Fitting a minibinder to a PAS fold from Desulfuromonadales

How does a binder cover greasy side chains without stranding the polar groups among them? This site, on a PAS fold from Desulfuromonadales, spans a helix and neighboring strands where leucines and isoleucines lie beside serines, threonines and arginines. Burying hydrocarbon is generally favorable, but a buried polar group needs a partner to replace the water it loses.

The target sequence: MTATVKILFVDDEPNVLKALRRLFLDYDQYEVLCATSGGEGLELLAQQPDIRVVVSDYRMPQMNGVEFLREVNSRLPQTVRIVLSGFADAAAVVEAINVGHIYKFIPKPWNDDELRIDIANAVETALLEESNRQLRRELEARNNDLLTMNRELEKLVQQRTESLQLRSQVLQLAQDILDSLPIGVLGIDRDEQIVHINSCAIRLLARDGRMLLGEKVEDHLPTGLLAFIEQVKLTGSATEEFGCGQQLVTATGSFLDGDRRRGLIITLTPRRERIANP

The starting binder, with 94 residues and three helices: SEDEEEAEFRLRLYRENAAELGPGLAAFEPVLDDMGDENLPLREAFDEFKRAFYAFRDAVDEFESASDIAEALREIHDAIVALFEAREELRKTP

This is the structural model for those sequences.
């Protein structure tokens, strides 16, 4: 990308403007503009606010260079402003330099190489300041976007946290209800592992209940209950009696949703023992 | 008879435990109300369980027949299955 930087030279002597234009003739990166008065210079700046560097002679009729560059600073403070004048006038421009209205004073007569360097430095300064302003604007926009996204994320996290807490409370209450039943409840998954057992079932099976949860059914359940489980698998549901330790138990079993892959639920109720006559 | 003795045993068992279950069911209601329509399957399962439990309680309190008590126990089994089904659906990510 070829960037052409606009430089305005203001001097009431046309021959000085010709010399300045000729000095930068071979510099394709610059677009040289010329004006013969402060008034003409201000008109050009109004038409072309993308002028980056303004160089003005001090001694001009009507509006001197300091007055002109002060007005340029007011209208286009992003410009780099240089006064070009004789040493006798240096004291007249000191205040403008000290308050920042003028970037640099360059004496007349000038050295061509030094003026080229001074202009190159002015152009670099103008471009860096423009780049800095653009980066600040981009950073500010990005920061505002992040603040908005952060607010939305916090809301979503809060909503999810509240939903999870309510779900946890419901699951705990459901477990508490199952633990208070006078009926044994036993849940078995598709891998024949005990995934749920309530207090009543633990008492009826006459075992230490902590050893049953997560265990395989064949390792821990009575033979009668194991046979019953196989019958539920075959028929989808069943109700049978069997002996369980010192107690007779009625079991009812069925699949969750009628789906063998979901597991099965068994409920257990104690029965009075019967004495069979031989 | 043996059926009458079994019914009396089961009635005694459930009388001893029924009083504790009522307060647990009542505590569950406002939590389900707070969950709203997202928990409709769980609400329906809980209502079925509550209905089955109160049918059993009424059968016990009125000394209904052993066959009525057996039917109430079957309804409680089905309601327990429904609660497990609804609980498993709730555990899945919404």
């Amino acid at each position: 990308m070829t960037a052409t930087v606009k430089i305005l030279f203001v001097d009431d002597e046309p021959n000085v403007l010709k010399a300045l234009r000729r000095l930068f003739l071979d510099y394709d990166q610059y677009e040289v503009l010329c004006a013969t008065s402060g008034g003409e210079g201000l008109e050009l700046l109004a038409q072309q606010p993308d002028i980056r560097v303004v160089v003005s002679d001090y001694r001009m009729p009507q509006m001197n260079g300091v007055e002109f560059l002060r007005e340029v600073n007011s209208r286009l403070p992003q410009t780099v402003r240089i006064v070009l004048s004789g040493f006798a006038d240096a004291a007249a421009v000191v205040e403008a330099i000290n308050v920042g209205h003028i970037y640099k004073f360059i004496p007349k007569p000038w050295n061509d190489d030094e003026l080229r360097i001074d202009i190159a430095n002015a152009v670099e300064t103008a471009l860096l300041e423009e780049s800095n302003r653009q980066l600040r604007r981009e950073l500010e926009a990005r920061n505002n976007d992040l603040l908005t996204m952060n607010r939305e994320l916090e809301k979503l996290v809060q909503q999810r946290t509240e939903s999870l807490q309510l779900r946890s409370q419901v699951l705990q209450l459901a477990q508490d209800i199952l633990d208070s039943l006078p009926i044994g409840v036993l849940g078995i998954d598709r891998d024949e592992q005990i995934v749920h057992i309530n207090s009543c079932a633990i008492r009826l099976l006459a075992r230490d209940g902590r050893m049953l949860l997560g265990e395989k059914v064949e390792d821990h359940l009575p033979t009668g209950l194991l046979a019953f489980i196989e019958q539920v698998k075959l028929t989808g549901s069943a109700t049978e009696e069997f002996g369980c330790g010192q107690q007779l138990v009625t079991a009812t079993g069925s699949f969750l949703d009628g789906d063998r892959r979901r597991g099965l639920i068994i409920t257990l109720t104690p029965r009075r023992e019967r004495i069979a006559n031989p | 008879s043996e059926d009458e003795e079994e019914a009396e045993f089961r009635l005694r068992l459930y009388r001893e435990n029924a009083a504790e279950l009522g307060p647990g069911l009542a505590a569950f209601e406002p939590v389900l109300d707070d969950m709203g329509d997202e928990n409709l399957p769980l609400r329906e399962a809980f209502d079925e369980f509550k209905r089955a439990f109160y049918a059993f309680r009424d059968a016990v309190d009125e000394f209904e027949s052993a066959s009525d008590i057996a039917e109430a126990l079957r309804e409680i089994h089905d309601a327990i299955v429904a609660l497990f089904e609804a609980r498993e659906e709730l555990r899945k990510t919404p």

All structures and effects here come from computation, not experiment. Each mutant carries two swaps in the binder and is compared with the parent sequence, meaning the best design so far.

Q: How would you rate Phe28Trp with Lys92His for binding? Phe28, in the binder's first helix, rests on target Val170, Leu173, Ala174 and Ile177, while Lys92, in its third, has no lasting contact.

A: Neutral, most likely, so the parent sequence stays. The modelled tryptophan retains only target Leu173 and Ile177, yet a larger aromatic ring seems tolerable here. The histidine also finds no partner.

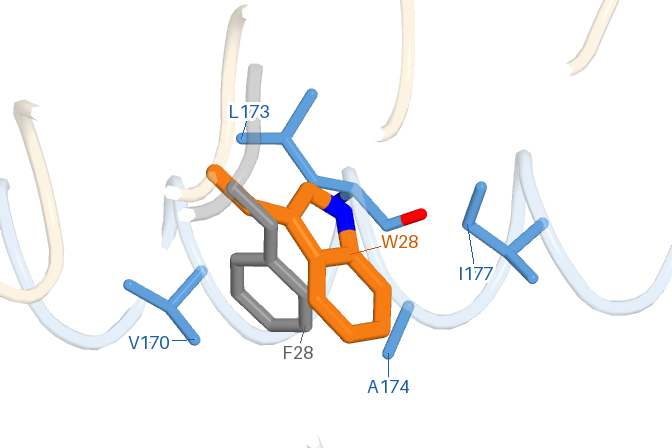
Phe28Trp, with the old side chain in gray, the new one in orange, and target Val170, Leu173, Ala174 and Ile177 in blue. In every panel, a dashed line is a polar contact in that particular model; some don't hold up in repeat predictions, and the text doesn't count them.

Q: Glu5Tyr with Arg10Trp: keep or toss, binding-wise? In the binder's first helix, Glu5 forms a salt bridge with target Arg272, and Arg10 lies against the like-charged target Arg271.

A: Toss; predicted binding worsens. The tyrosine touches target Arg272 without pairing charges, and the tryptophan moves to Ile183, Thr269 and Pro270. Binder Glu6 also loses a hydrogen bond to the target backbone, so polar losses may outweigh the relieved repulsion.

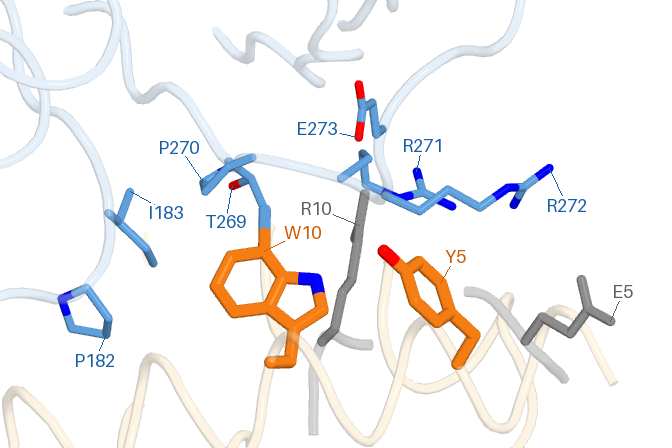
Glu5Tyr and Arg10Trp near target Ile183, Thr269, Pro270, Arg271 and Arg272.

Q: Should I prioritize Leu21Asn with Pro94Leu when choosing binders to make? Leu21, in the binder's first helix, touches target Ile177, and its terminal Pro94 only grazes target Arg160 and Arg167.

A: Yes; predicted binding rises, and this mutant becomes the parent sequence. The asparagine keeps target Ile177 and hydrogen bonds to Ser180, as binder Asn17 now does too. The new leucine lies on target Arg167 and Leu171. Either the polar pairing or the added packing could explain the gain.

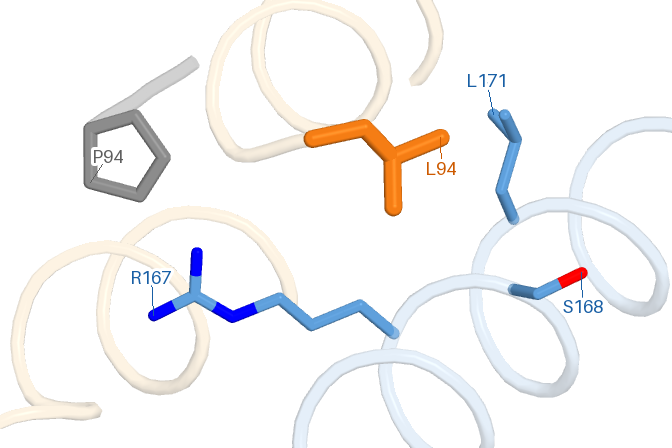
Pro94Leu beside target Arg167, Ser168 and Leu171, with the old binder laid onto the new pose.

Q: How do Leu42Tyr and Arg87Leu rate? Leu42, in the binder's second helix, contacts target Leu166, Arg167 and Val170. Arg87, in its third, stretches along target Leu171, Ala174, Gln175 and Leu178 and hydrogen bonds to His196.

A: Harmful to predicted binding, so both are dropped. The binder shifts, with the tyrosine merely brushing target Leu166 and the leucine Ala174. Leucine probably lacks arginine's useful reach and polar tip, though the tyrosine may also fit poorly.

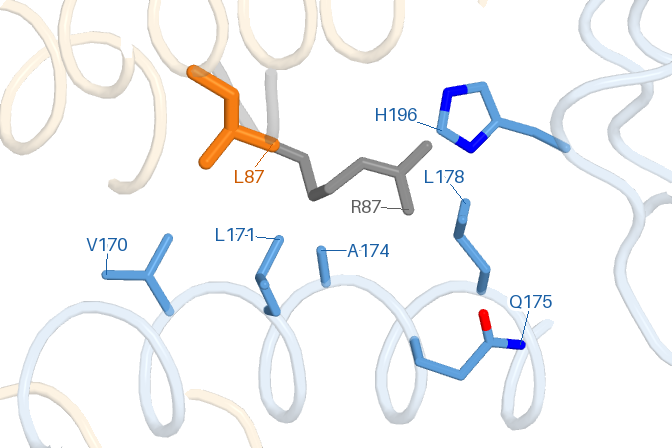
Arg87Leu among target Leu171, Ala174, Gln175, Leu178 and His196.

Q: Leu42Ile with Phe46Arg: keep or toss? Both original residues reach from the binder's second helix to target Val170, and the leucine also meets Leu166 and Arg167.

A: Toss; computed binding worsens sharply. The isoleucine holds only target Arg167, the arginine finds no stable partner, and binder Asn17 loses its bonds to target Ser180. Uncovering the hydrophobic Val170 is a plausible cause.

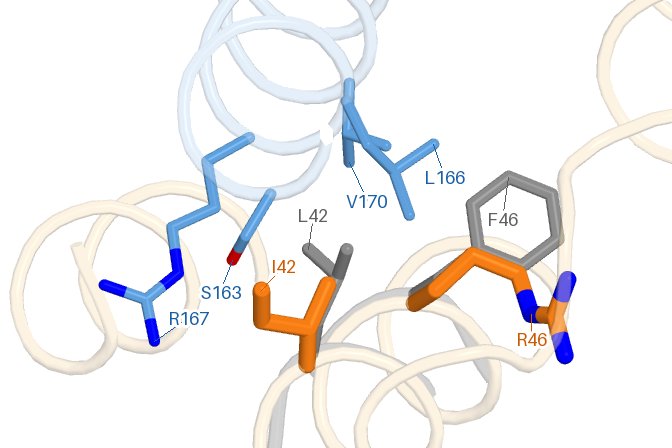
Leu42Ile and Phe46Arg near target Leu166, Arg167 and Val170.

Q: Should I prioritize Phe28Ile with Leu90Arg? Binder Phe28 now covers target Leu166, Gln169, Val170 and Leu173, and Leu90, in the binder's third helix, shares that valine.

A: No; predicted binding falls steeply. The mutant cannot be placed reliably on the target, so its contacts are unknown. Losing the ring or bringing charge to a greasy patch could each be responsible.

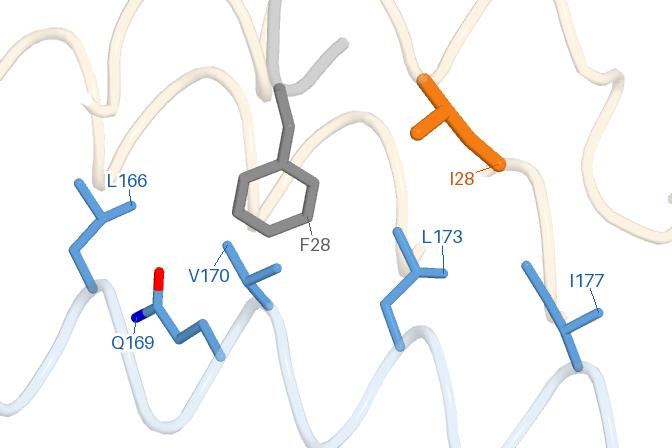
Phe28Ile laid onto the earlier design's pose, with target Leu166, Gln169, Val170 and Leu173.

Q: How would you rate Leu83Phe with Glu85Leu? In the binder's third helix, Leu83 hardly reaches target Leu178. Binder Glu85 touches target Leu256 and hydrogen bonds to the backbone of Asp257, despite their like charges.

A: Harmful, most likely, and neither is kept. The modelled phenylalanine gains target Ala174, Ile177 and Leu178, while the leucine meets Leu256 and Asp257 without the hydrogen bond. Binder Leu13 and Tyr14 lose target Pro182, suggesting that local bulk costs contact elsewhere.

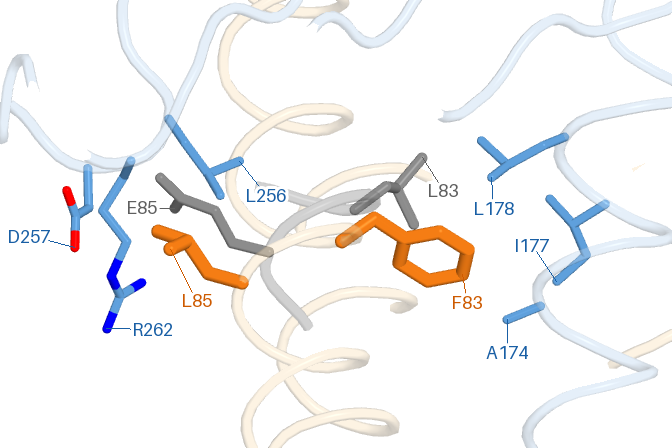
Leu83Phe and Glu85Leu with target Ala174, Ile177, Leu178, Leu256 and Asp257.

Q: Glu2Asp with Phe84Ile: keep or toss? Glu2, at the binder's start, has no steady partner in this parent sequence. Phe84, in its third helix, sits against target His196, Leu256 and Ile265.

A: Either; predicted binding is about the same, and the parent sequence stays. The aspartate remains free, while the isoleucine keeps target Ile265 and finds Leu178 and Val185. One hydrophobic fit apparently substitutes for another.

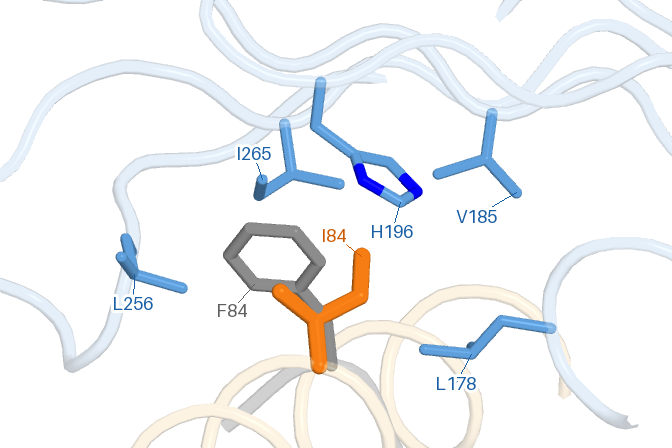
Phe84Ile among target Leu178, Val185, His196, Leu256 and Ile265.

Q: Should Leu73Gly with Ile76Met be a priority? In the binder's third helix, Leu73 rests on target strand residues Thr250 and Thr269, while binder Ile76 skims target Ile183.

A: No, set it aside; expected binding falls. Neither replacement holds a contact. Glycine removes a packing side chain and tends to loosen helices, which makes it the likelier cause.

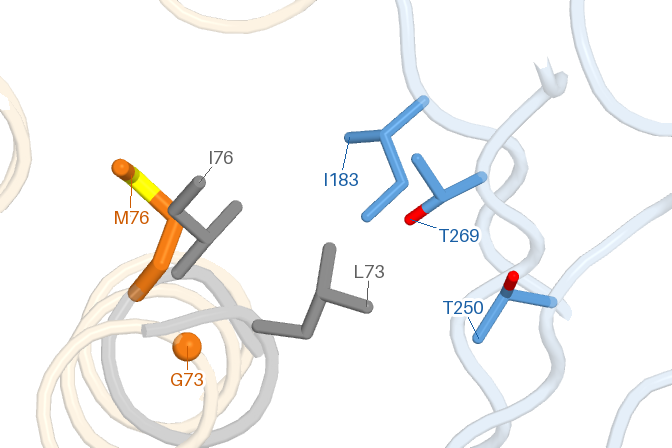
Leu73Gly and Ile76Met near target Ile183, Thr250 and Thr269.

Q: How do Phe28Tyr and Leu32Tyr rate? In the binder's first helix, the phenylalanine spans target Leu166, Gln169, Val170 and Leu173, and the leucine also touches Leu166.

A: Very harmful, most likely, so both are discarded. No dependable bound arrangement is predicted. Since tryptophan is tolerated at binder position 28 in the starting design, size there seems an incomplete explanation. Buried hydroxyls or crowding at position 32 may matter more.

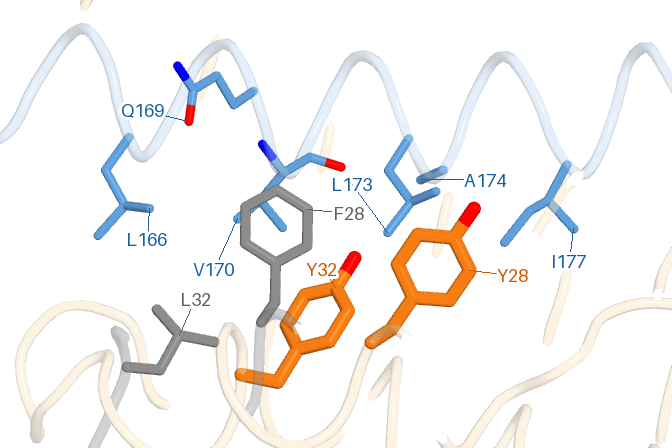
Phe28Tyr and Leu32Tyr laid onto the earlier design's pose, with target Leu166, Gln169, Val170 and Leu173.

Q: Gly24Ala with Leu83Met: keep or toss? Gly24, in the binder's first helix, just brushes target Leu173, as binder Leu83 does target Leu178.

A: Keep; predicted binding improves, and both swaps join the parent sequence. The methionine reaches target Leu181, and binder Phe49 gains target Leu178. The alanine adds little contact but may steady its helix, while flexible methionine may settle where rigid phenylalanine fits less well. Their contributions cannot be separated.

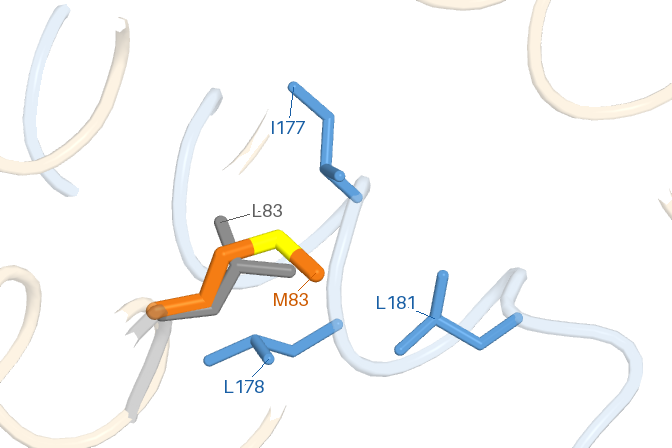
Leu83Met beside target Ile177, Leu178 and Leu181.

Q: Should I prioritize Asn21Tyr with Phe56Trp? Binder Asn21 touches target Ile177 and hydrogen bonds to Ser180. Phe56, in the binder's second helix, leans on target Leu181.

A: No particular reason; computed binding hardly changes, so neither is adopted. The tyrosine preserves both interactions and adds target Leu173, and the tryptophan still covers Leu181. Each seems to do its predecessor's job.

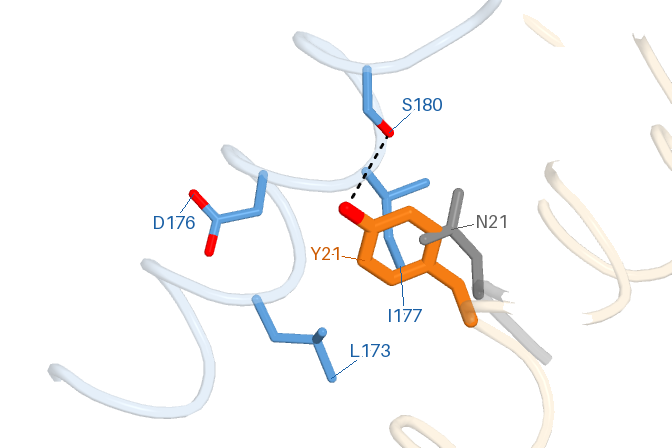
Asn21Tyr with target Leu173, Asp176, Ile177 and Ser180.

Q: How would you rate Phe53Ile with Val81Met? Phe53, in the binder's second helix, meets target Ile177, and Val81, in its third, meets target Ile265.

A: Very harmful to predicted binding, and the parent sequence stands. The mutant's placement is too uncertain to read contacts from. The isoleucine might leave a gap, or the longer methionine might crowd the target's strands.

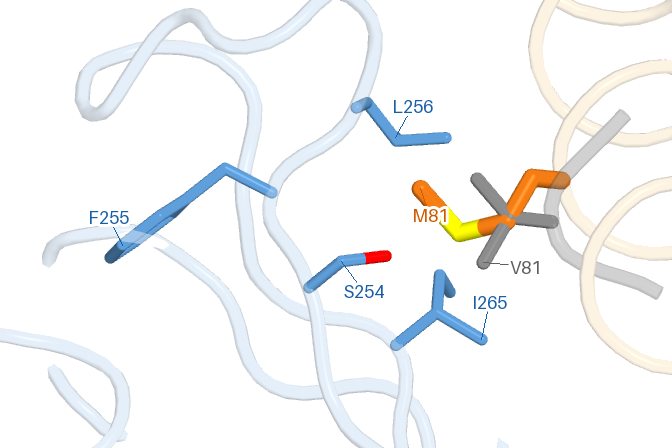
Val81Met near target Ser254, Phe255, Leu256 and Ile265.

Q: Ala24Val with Phe56Val: keep or toss? Binder Ala24 lies at the edge of target Leu173, and binder Phe56 covers target Leu181.

A: Toss; modelled binding worsens. Binder Val24 now presses on target Leu173, but binder Val56 makes no lasting contact, and the first helix loses contacts with target Arg272. With tryptophan tolerated, position 56 probably needs a large side chain, though the other valine may contribute.

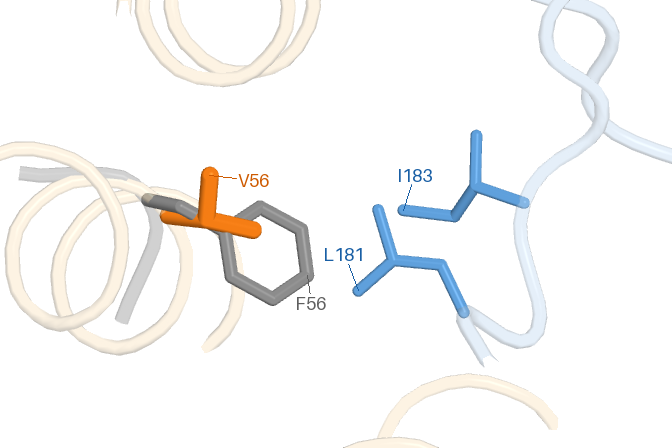
Phe56Val beside target Leu181 and Ile183.

Q: Does Asn39Trp with Glu85Tyr deserve priority? Asn39, in a binder loop, hydrogen bonds to target Ser163 and Arg167. Binder Glu85 lies on target Leu256 and Asp257, bonding to the latter's backbone.

A: Not particularly; predicted binding is essentially level, and the parent sequence stays. The tryptophan lies across target Ser163, Leu166 and Arg167, and the tyrosine on Leu256 and Asp257. Added packing and reduced repulsion may offset the lost hydrogen bonds.

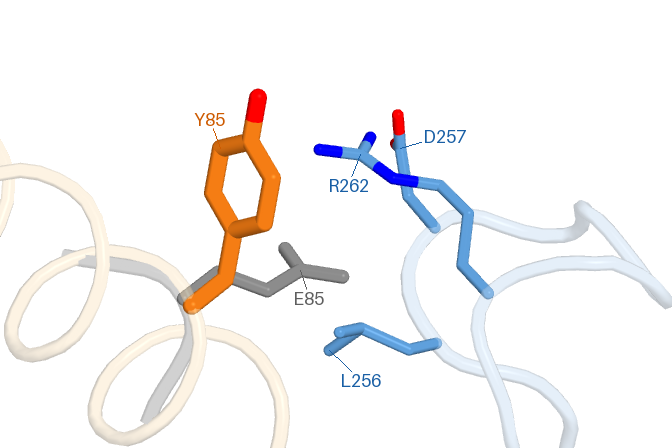
Glu85Tyr near target Leu256, Asp257 and Arg262.

Q: How do Glu5Arg and Phe49Tyr rate? Binder Glu5 now only grazes target Arg272, while Phe49, in the binder's second helix, contacts target Ala174, Ile177 and Leu178.

A: Neutral, most likely, and neither carries forward. The modelled arginine has no steady partner. The tyrosine gives up target Leu178 but hydrogen bonds to the backbone of Ala174, which may pay for burying its hydroxyl.

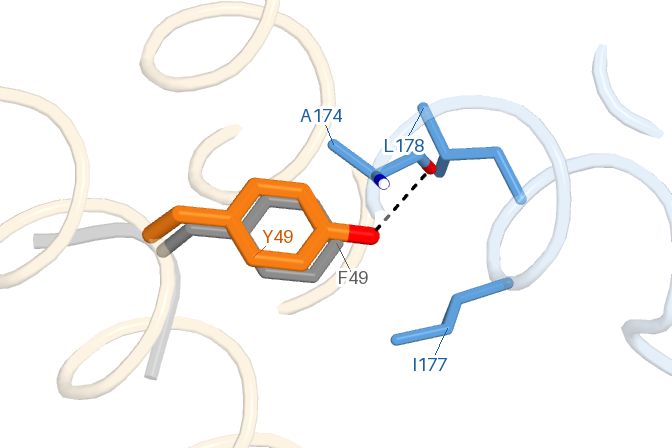
Phe49Tyr against target Ala174, Ile177 and Leu178.

Q: Phe46Asn with Val81Ile: keep or toss? Binder Phe46 rests on target Val170, and binder Val81 on target Ile265.

A: Toss; predicted binding worsens. Both replacements keep those partners, so their own contacts do not explain it. Elsewhere, salt bridges to target Arg271 and Arg274 disappear, as does binder Phe84's contact with target Leu256. Polarity at binder position 46 or extra bulk at 81 would each fit the earlier mutants.

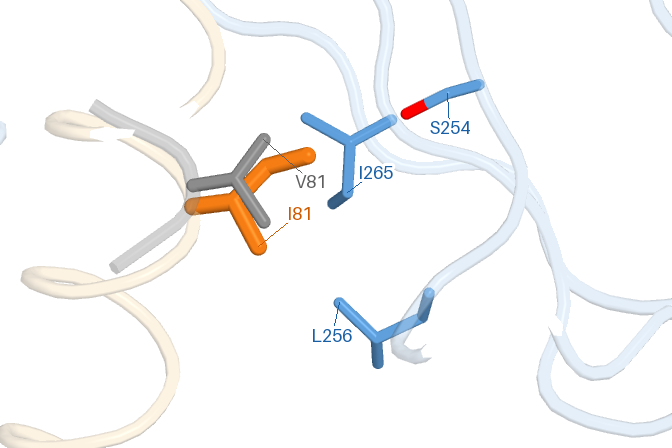
Val81Ile with target Ser254, Leu256 and Ile265.

The best design carries Leu21Asn, Gly24Ala, Leu83Met and Pro94Leu. It is predicted to bind far better than the start, with a confidently modelled interface.

Its sequence: SEDEEEAEFRLRLYRENAAENGPALAAFEPVLDDMGDENLPLREAFDEFKRAFYAFRDAVDEFESASDIAEALREIHDAIVAMFEAREELRKTL

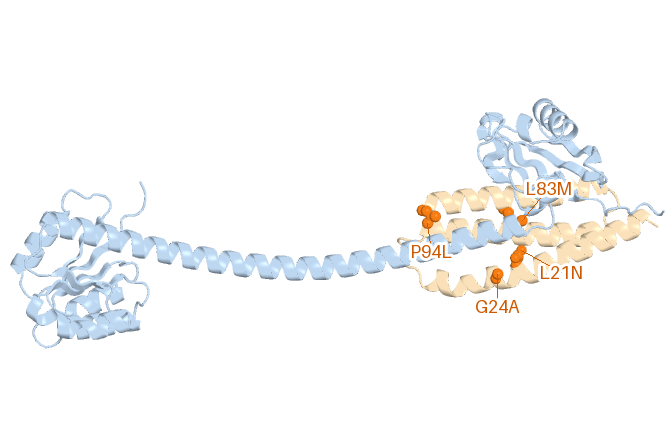
The final complex, with the target in pale blue, the binder in pale orange, and side chains that differ from the start as orange spheres.

Q: What does this target want from a binder?

A: The predictions favor hydrophobic cover from target Leu166 to Leu181. The binder supplies it with aromatic rings at 28, 46, 49, 53 and 56, leucines at 32, 42, 90 and 94, and a flexible methionine at 83, with a small alanine at 24. Against the target's strands, they favor binder Leu73, a compact Val81, and phenylalanine or isoleucine at 84.

They also favor polar groups that have partners. Binder Asn17 and an asparagine or tyrosine at 21 pair with target Ser180, and binder Arg87 reaches target His196. Binder His77 bonds to target Ser254 and Thr267, though no swap tests it, and acidic residues at the binder's start meet target Arg271 and Arg274.

Because the swaps come in pairs, each warning is an inference. The predictions disfavor charged or polar replacements facing target Val170, tyrosines together at binder 28 and 32, reshaping position 42, shrinking 53, 56, 73 or 87, enlarging 81, and a rigid ring at 83. Added packing looks most promising where it leaves the rest of the interface in place.